User: The target is a DNA polymerase beta domain protein region from Methanoplanus limicola, possibly one domain of the full sequence.
Target sequence: MLNTAKKFSELIRLKFRDKIKDIIVFGSVARHEETEMSDIDILVITKISDFRLKHSIISEAFDMSIESGHYISVKVLDETEYQKKKYLSFFRNISADGIAV
Starting nanobody: EVQLVESGGGLVQAGGSLRLFCAASGFTVSNFDMAWLRQAPGKRREWVALIRTDGSTYYADSVKDRFTISRDNAKNTVSLQMNSLKPEDTAIYFCARPGLRGKFLWGQGTQVTVSS

The two are predicted to dock like this:
């Protein structure tokens, strides 16, 4: 599952280049606790606030999910949204346990 | 047992509308992301619409502003309202629950045929 997340990161950075700030795997995969039932949880932080970029990233995740048989559950936040939310327990746990890819 | 059953497909003229329904059993749809996909003859399956557990919705560019995904928690269903239909929308439409056991749960599909 981590290899699938790394392939996703490689694709996203290639396709969207300088628009991507960070891609972080979180949840059970990041903690090395995943089972065959686990989703691949990914946070993508973008440099710009662009609804079409967000949709394109979600579209790529869904396409890769179909091909891999593992659901890539992606959250996309622009940097402004992330700065507002980073103190919430959910995002603090990602900062503590997440794996940058 | 966990199951998805699609309905509402049929023959419609271009410019017309259809509403597809997906009935879920064995799980609660509001606890999962849910999707519609389609497969035209000779083409690979493509995603059409996604509704997330938080209620946010996403659409493929080819159907944006024409199709609407929605969820009815009381009936445990997901639906797809399809407006301004085009011959290019002709496909088998599948309801899906992504993710469980690393695999998509699929329905049997419902045929939509749009005549010119």
């Amino acid at each position: 599952m981590l290899n699938t997340a790394k392939k996703f990161s490689e694709l996203i950075r290639l396709k969207f280049r300088d628009k991507i700030k960070d891609i972080i795997v979180f949840g059970s995969v990041a903690r090395h606790e995943e089972t065959e039932m686990s989703d691949i949880d990914i946070l993508v932080i973008t440099k710009i606030s662009d609804f079409r970029l967000k949709h394109s990233i979600i579209s790529e995740a869904f396409d890769m999910s179909i091909e891999s048989g593992h659901y890539i559950s992606v959250k996309v936040l622009d940097e402004t949204e992330y700065q507002k939310k980073k103190y919430l327990s959910f995002f603090r746990n990602i900062s503590a346990d997440g794996i940058a890819v | 047992e966990v199951q998805l059953v699609e309905s509402g497909g049929g023959l419609v003229q271009a410019g017309g509308s259809l509403r597809l329904f997906c009935a879920a059993s064995g799980f609660t749809v509001s606890n999962f992301d849910m999707a519609w996909l389609r497969q035209a003859p000779g083409k690979r399956r493509e995603w059409v619409a996604l509704i997330r557990t938080d209620g946010s919705t996403y659409y493929a560019d080819s159907v944006k502003d024409r199709f609407t995904i929605s969820r009815d928690n009381a009936k445990n269903t997901v639906s797809l309202q399809m407006n301004s239909l085009k011959p290019e929308d002709t496909a088998i439409y599948f309801c899906a629950r992504p993710g469980l056991r690393g695999k998509f749960l699929w329905g049997q599909g419902t045929q939509v045929t749009v005549s010119s």
Every structure and binding verdict here is computed, a prediction resting on how a modelled interface is rated, not a measurement.

Take a mutant with L to F at position 50 and R to Q at position 52, both in CDR2, plus R to G at position 101 in CDR3. What do these replacements do to binding?

Advisor: They are predicted to strengthen it, so all three enter the template. L50 packs against F62 on a target helix; F50 keeps that contact and adds Y71 in a loop. R52 hydrogen-bonds to the backbone of the target's V74, and Q52 keeps that bond while adding one to K75. R101 packs on M37, whereas G101 only grazes the loops around it. One likely factor is charge, since Q52 takes a positive group away from the positive K75. The three arrive together, so none earns the credit alone.

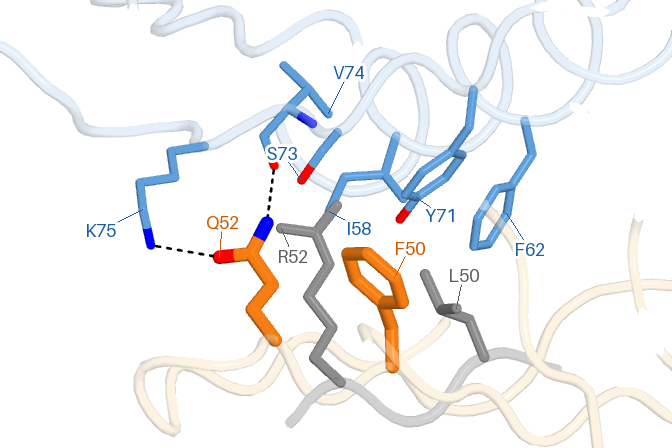
L to F at position 50 and R to Q at position 52, with old side chains gray, new ones orange and the target's I58, F62, Y71, S73, V74 and K75 blue. Here and below, any dashes link polar atoms that lie close in one sampled model; the text counts only contacts that most of the models share.

User: Assume F to W at position 50 is introduced into that template. Is binding to the target predicted to drop?

Advisor: Yes, it is predicted to drop, and the template stays as it was. F50 packs on both F62 and Y71, while W50 keeps only Y71. Further along the binder, Y58 loses a hydrogen bond to the backbone of V76, A60 loses H55, and D61 loses its packing on the target's R52. The larger ring system is probably too bulky for this spot.

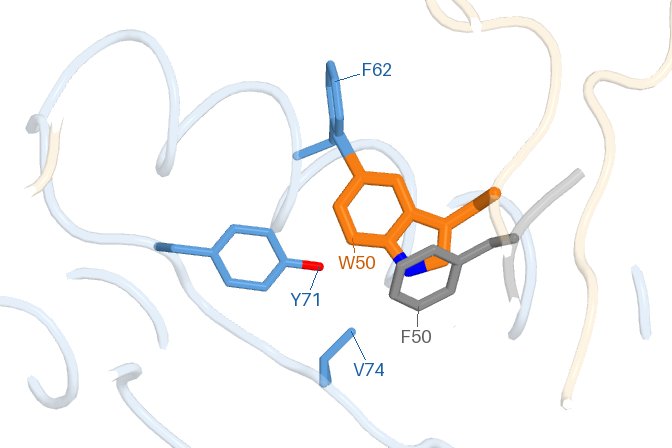
F to W at position 50, beside the target's F62, Y71 and V74.

User: Quick question: does a mutant with A to G at position 35 in CDR1, S to T at position 56 in CDR2 and G to R at position 99 in CDR3 bind the target better?

Advisor: No, it is predicted to bind far worse, and the template is unchanged. The model finds no reliable placement for this mutant, so its new contacts can't be read. In the template all three residues touch the target only lightly: A35 at F62, S56 at K75, G99 at D39 and Y71. R99 brings a long, charged side chain where there was none, which may be disruptive, but the trio can't be untangled.

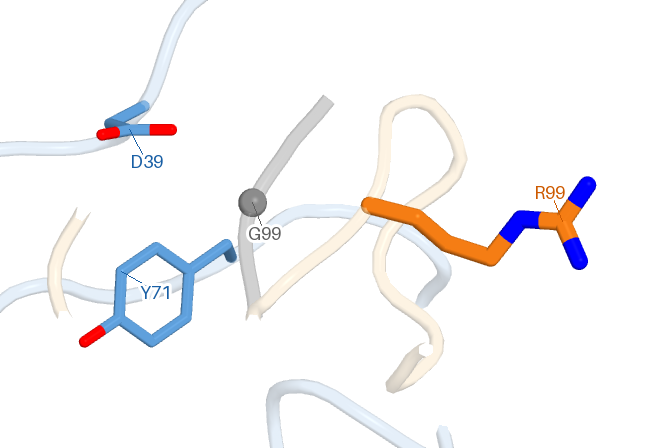
G to R at position 99, with the mutant laid onto the template's pose near the target's D39 and Y71.

User: What does F to I at position 50, together with G to R at position 102 in CDR3, do to binding?

Advisor: The pair is predicted to strengthen binding, and both replacements carry forward. The contacts don't explain why. F50 packs on F62 and Y71, while I50 makes only light contact with them and with I58. G102 shares a backbone-to-backbone hydrogen bond with G69; R102 packs on G69 instead. Which replacement helps is still open.

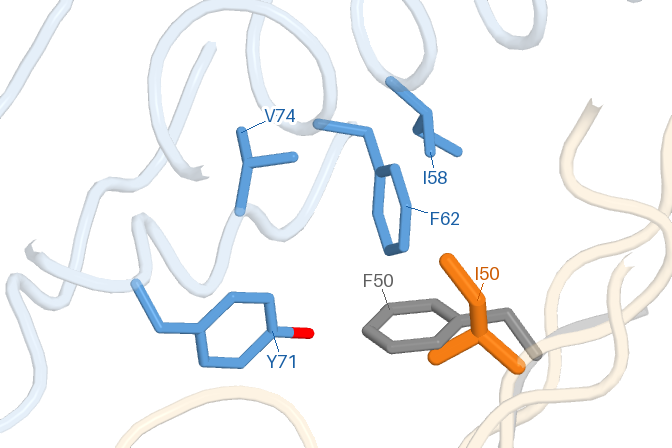
F to I at position 50, with the target's I58, F62, Y71 and V74.

User: Assume only position 50 is reversed, I to F, with R102 kept. Is binding predicted to drop?

Advisor: Yes, and sharply, so I50 stays in the template. This mutant isolates position 50. F50 packs more firmly on F62 than I50 does, but the light contacts with I58 and Y71 go, and S56 loses a hydrogen bond to K75. With W50 also predicted to be worse than F50, a reasonable inference is that bulky aromatic rings cost more here than their extra packing returns.

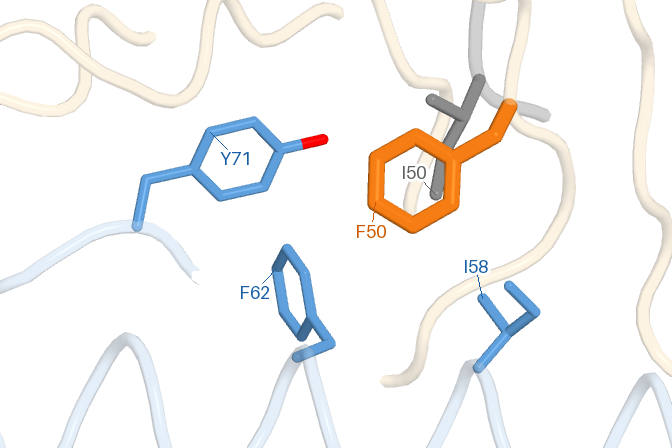
I to F at position 50, near the target's I58, F62 and Y71.

User: Does P to S at position 98, in CDR3, make the nanobody bind better?

Advisor: No, binding is predicted to be far worse, and P98 stays. Both P98 and S98 pack on Y71, but the whole binder shifts. A35 now packs on F62, Y58 packs on H55, and the backbone of Y59 hydrogen-bonds to H55. In exchange, W47 loses I58, and Q52 and S56 both lose their hydrogen bonds to K75. Serine is small and polar, so it probably offers Y71 a poorer greasy surface.

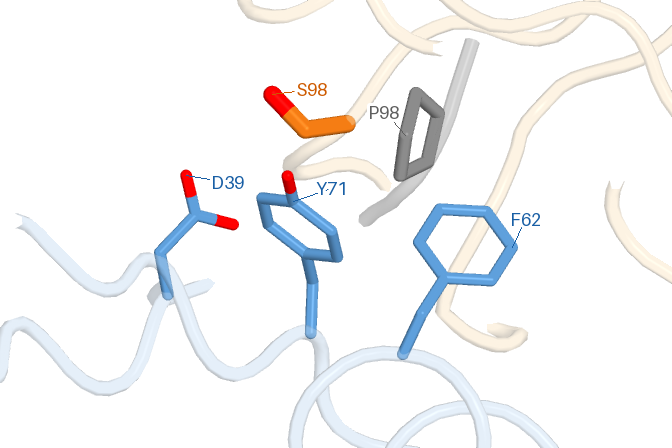
P to S at position 98, with the target's D39, F62 and Y71.

User: What do Y to L at position 59 and G to S at position 101 do to binding?

Advisor: Nothing notable; binding is predicted to hold steady, and the template is kept. Y59 only brushes F51, and L59 has no steady contact at all. G101 lightly touches M37 and G69, while S101 touches only G69. S56 also loses its hydrogen bond to K75, yet the prediction hardly moves. Both replaced residues contribute little contact to begin with, which may be why.

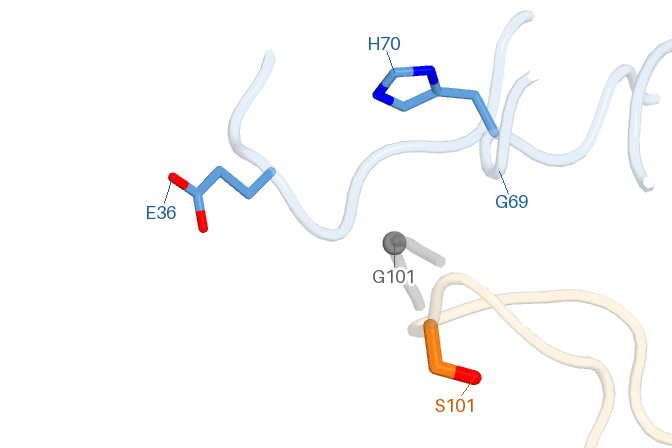
G to S at position 101, near the target's E36, G69 and H70.

User: Assume Q to R at position 52 and F to Y at position 104 in CDR3 are introduced. Is binding predicted to drop?

Advisor: Yes, by a wide margin, so neither is adopted. R52 keeps the bond to the V74 backbone but loses the one to K75. F104 packs on F62, S65, I66 and Y71; Y104 retains only S65 and I66. D33's hydrogen bond to S73, W47's packing on I58 and D54's salt bridge with K75 also vanish. Putting positive R52 near positive K75 is a plausible cause, though F104Y may share the blame.

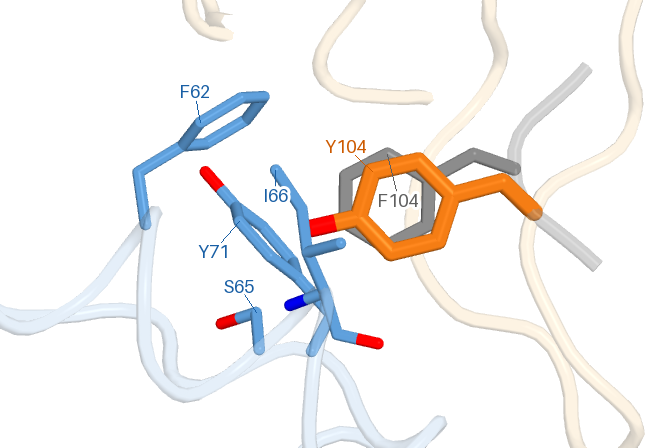
F to Y at position 104, with the target's F62, S65, I66 and Y71.

User: Does L to Q at position 100, in CDR3, give better binding?

Advisor: No, it is predicted to stay about the same, and L100 remains in the template. L100 packs on M37. Q100 still does, and its side chain adds a hydrogen bond to the M37 backbone. Perhaps that polar gain merely offsets the loss of a greasier side chain.

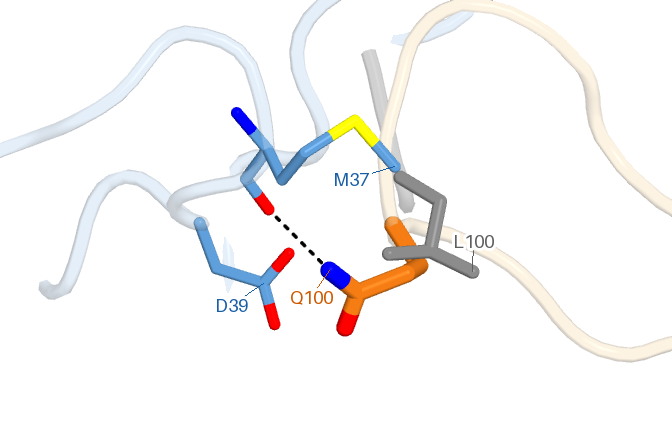
L to Q at position 100, beside the target's M37 and D39.

User: What does P to L at position 98 do to binding?

Advisor: It is predicted to strengthen binding, and L98 joins the template. As a single replacement, it can take the credit. P98 and L98 both pack on Y71, so the list of partners alone doesn't separate them. Leucine's larger greasy side chain probably suits the aromatic Y71 better, which also fits the poor prediction for polar S98.

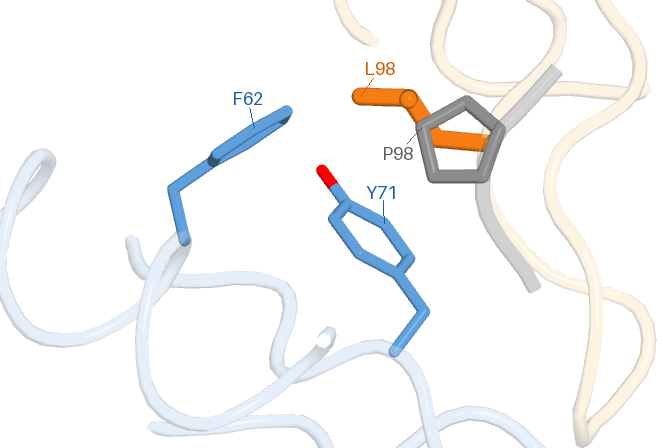
P to L at position 98, with the target's F62 and Y71.

User: Assume L to F at position 100 is introduced. Is binding predicted to drop?

Advisor: No, it is predicted to stay level, and the template keeps L100. Both L100 and F100 pack on M37. Either side chain is hydrophobic and can cover methionine, which may be why the swap matters so little.

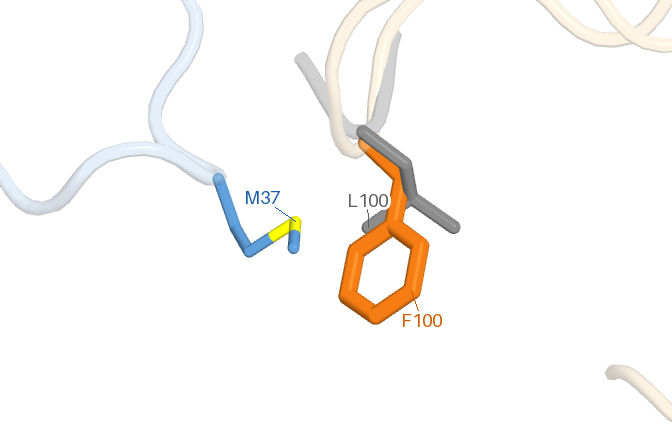
L to F at position 100, against the target's M37.

User: Does a mutant with S to T at position 56, R to G at position 102 and F to P at position 104 bind better?

Advisor: Yes, binding is predicted to go up, and all three enter the template. S56 only touches K75 lightly, whereas T56 hydrogen-bonds to it. R102 and G102 both share a backbone-to-backbone hydrogen bond with G69, and neighbouring G101 gains one with Y71. F104's packing on F62 and Y71 disappears, since P104 has no steady contact. The added hydrogen bonds may outweigh that loss, but the three effects aren't separated.

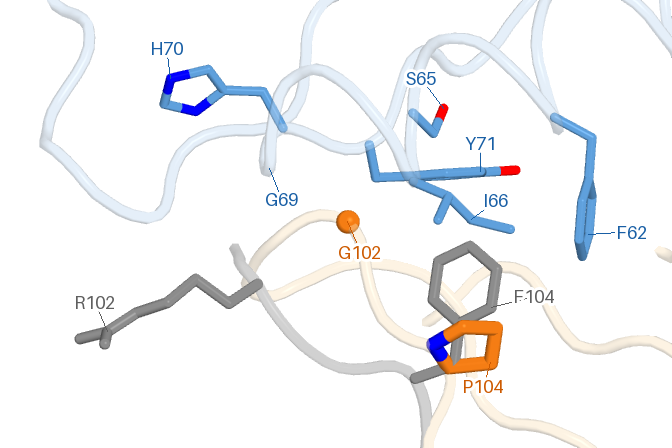
R to G at position 102 and F to P at position 104, with the old binder laid onto the new pose around the target's F62, S65, I66, G69, H70 and Y71.

User: What do Q to E at position 52 and T to S at position 56 do to binding?

Advisor: They are predicted to weaken it greatly, and the template stands. Q52 hydrogen-bonds to the V74 backbone and to K75, and T56 also bonds to K75. The mutant has no trustworthy pose, so the fate of those bonds is unknown. Charge alone doesn't account for this, because a negative E52 ought to suit positive K75. The result is unexplained.

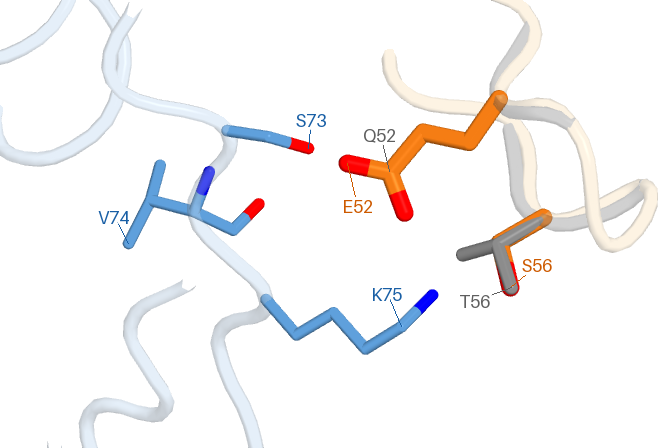
Q to E at position 52 and T to S at position 56, with the mutant laid onto the template's pose near the target's S73, V74 and K75.

User: Assume D to V at position 33 in CDR1, Q to F at position 52 and T to D at position 56. Is binding predicted to drop?

Advisor: Yes, severely, and none is kept. D33 hydrogen-bonds to Y71 and S73 and packs on Y71, while Q52 and T56 supply the bonds to V74 and K75 just described. Again the model gives no dependable pose. V33 and F52 have side chains that can't hydrogen-bond, a likely handicap among these polar partners. D56's share can't be judged.

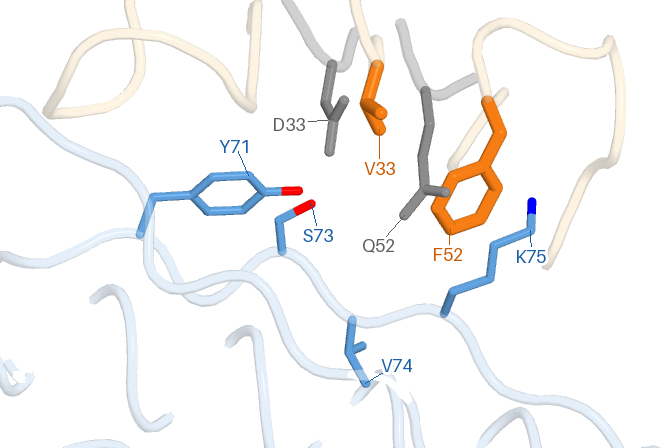
D to V at position 33 and Q to F at position 52, near the target's Y71, S73, V74 and K75.

User: Does combining Q to R at position 52 with L to A at position 100 and G to A at position 102 improve binding?

Advisor: No, it is predicted to be far worse, and the template is unchanged. R52 still bonds to the V74 backbone but now sits close to K75 with the same charge, a probable penalty. A100 gives up packing on M37 for a backbone hydrogen bond to D39. A102 loses the bond with G69 and only grazes M37. The binder also shifts: L37 gains I66, Y58 gains H55, W47 trades H55 and I58 for S59, and D33 loses S73. No single replacement can be blamed.

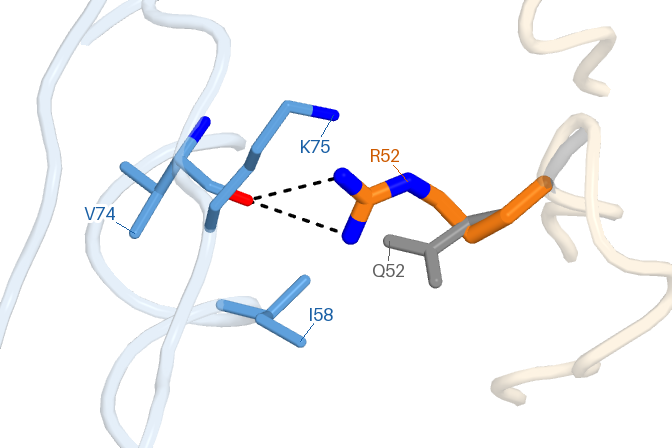
Q to R at position 52, with the old binder laid onto the new pose near the target's I58, V74 and K75.

User: What do I to V at position 50 and D to P at position 54, both in CDR2, do to binding?

Advisor: They are predicted to weaken it heavily, so both are dropped. I50 lightly touches I58; V50 reaches nothing steadily. D54 forms a salt bridge with K75, which P54 can't replace, and T56 loses its hydrogen bond to the same lysine. Losing the negative charge opposite K75 is the likelier problem, but V50 isn't tested alone.

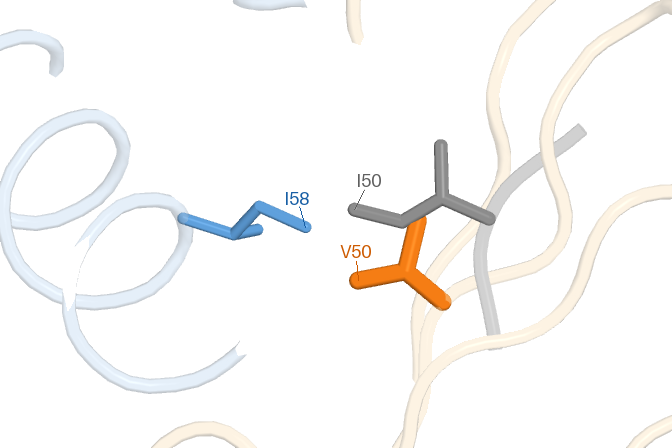
I to V at position 50, beside the target's I58.

User: Assume L to F at position 98 and G to E at position 102 are introduced. Is binding predicted to drop?

Advisor: Yes, by a large margin, and the template is kept. L98 packs on F62 and Y71, while F98 holds only Y71. G102's backbone bond with G69 is gone, and E102 lightly touches M37 and D39 as the binder settles into a different pose. A negative E102 near negative D39 is a plausible source of trouble, though F98 may contribute.

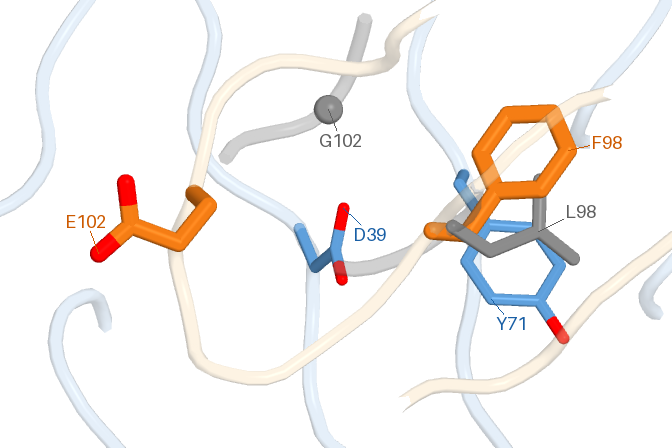
L to F at position 98 and G to E at position 102, with the old binder laid onto the new pose near the target's D39 and Y71.

User: Which design is the overall best, and how does it compare with the start?

Advisor: It is the template carrying T56, G102 and P104, predicted to bind far better than the starting nanobody. It differs from the start by L50I, R52Q, S56T, P98L, R101G and F104P; position 102 is back to its original G.
Final sequence: EVQLVESGGGLVQAGGSLRLFCAASGFTVSNFDMAWLRQAPGKRREWVAIIQTDGTTYYADSVKDRFTISRDNAKNTVSLQMNSLKPEDTAIYFCARLGLGGKPLWGQGTQVTVSS

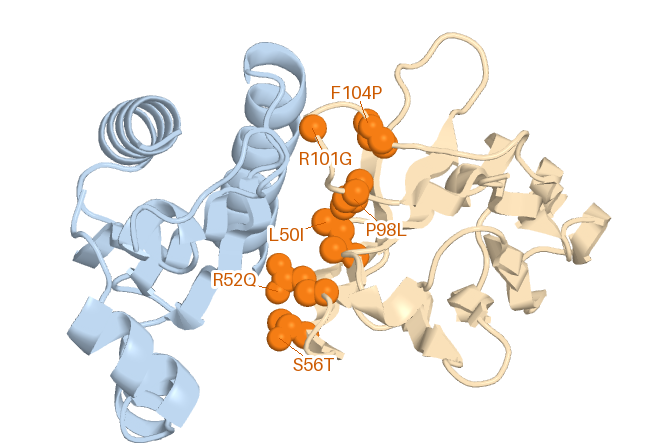
The whole final complex, with the target pale blue, the binder pale orange and the side chains that differ from the start as orange spheres.

User: So what does this target want from a binder?

Advisor: The predictions favor a polar CDR2 facing the target's V74 and K75. Position 52 does best with a neutral, hydrogen-bonding Q; R, E and F all appear in weaker mutants, though always alongside other replacements. D54 offers K75 an opposite charge, and T56 adds a hydrogen bond, but neither is tested alone.

At position 50, I is favored over F in a direct comparison, and W is predicted to be worse than F, so avoid large aromatics.

In CDR3, position 98 wants a greasy side chain against Y71: L is favored over P, and S is poor. Position 100 covers M37 and tolerates L, Q or F. G102 can pair with G69 through its backbone. R is tolerated there, while A and E appear only in weaker combinations; an acid near D39 looks risky. Position 104 doesn't need its aromatic ring in the final design.

In CDR1, D33 bonds to Y71 and S73 and is best left alone, though its replacement is tested only in a group.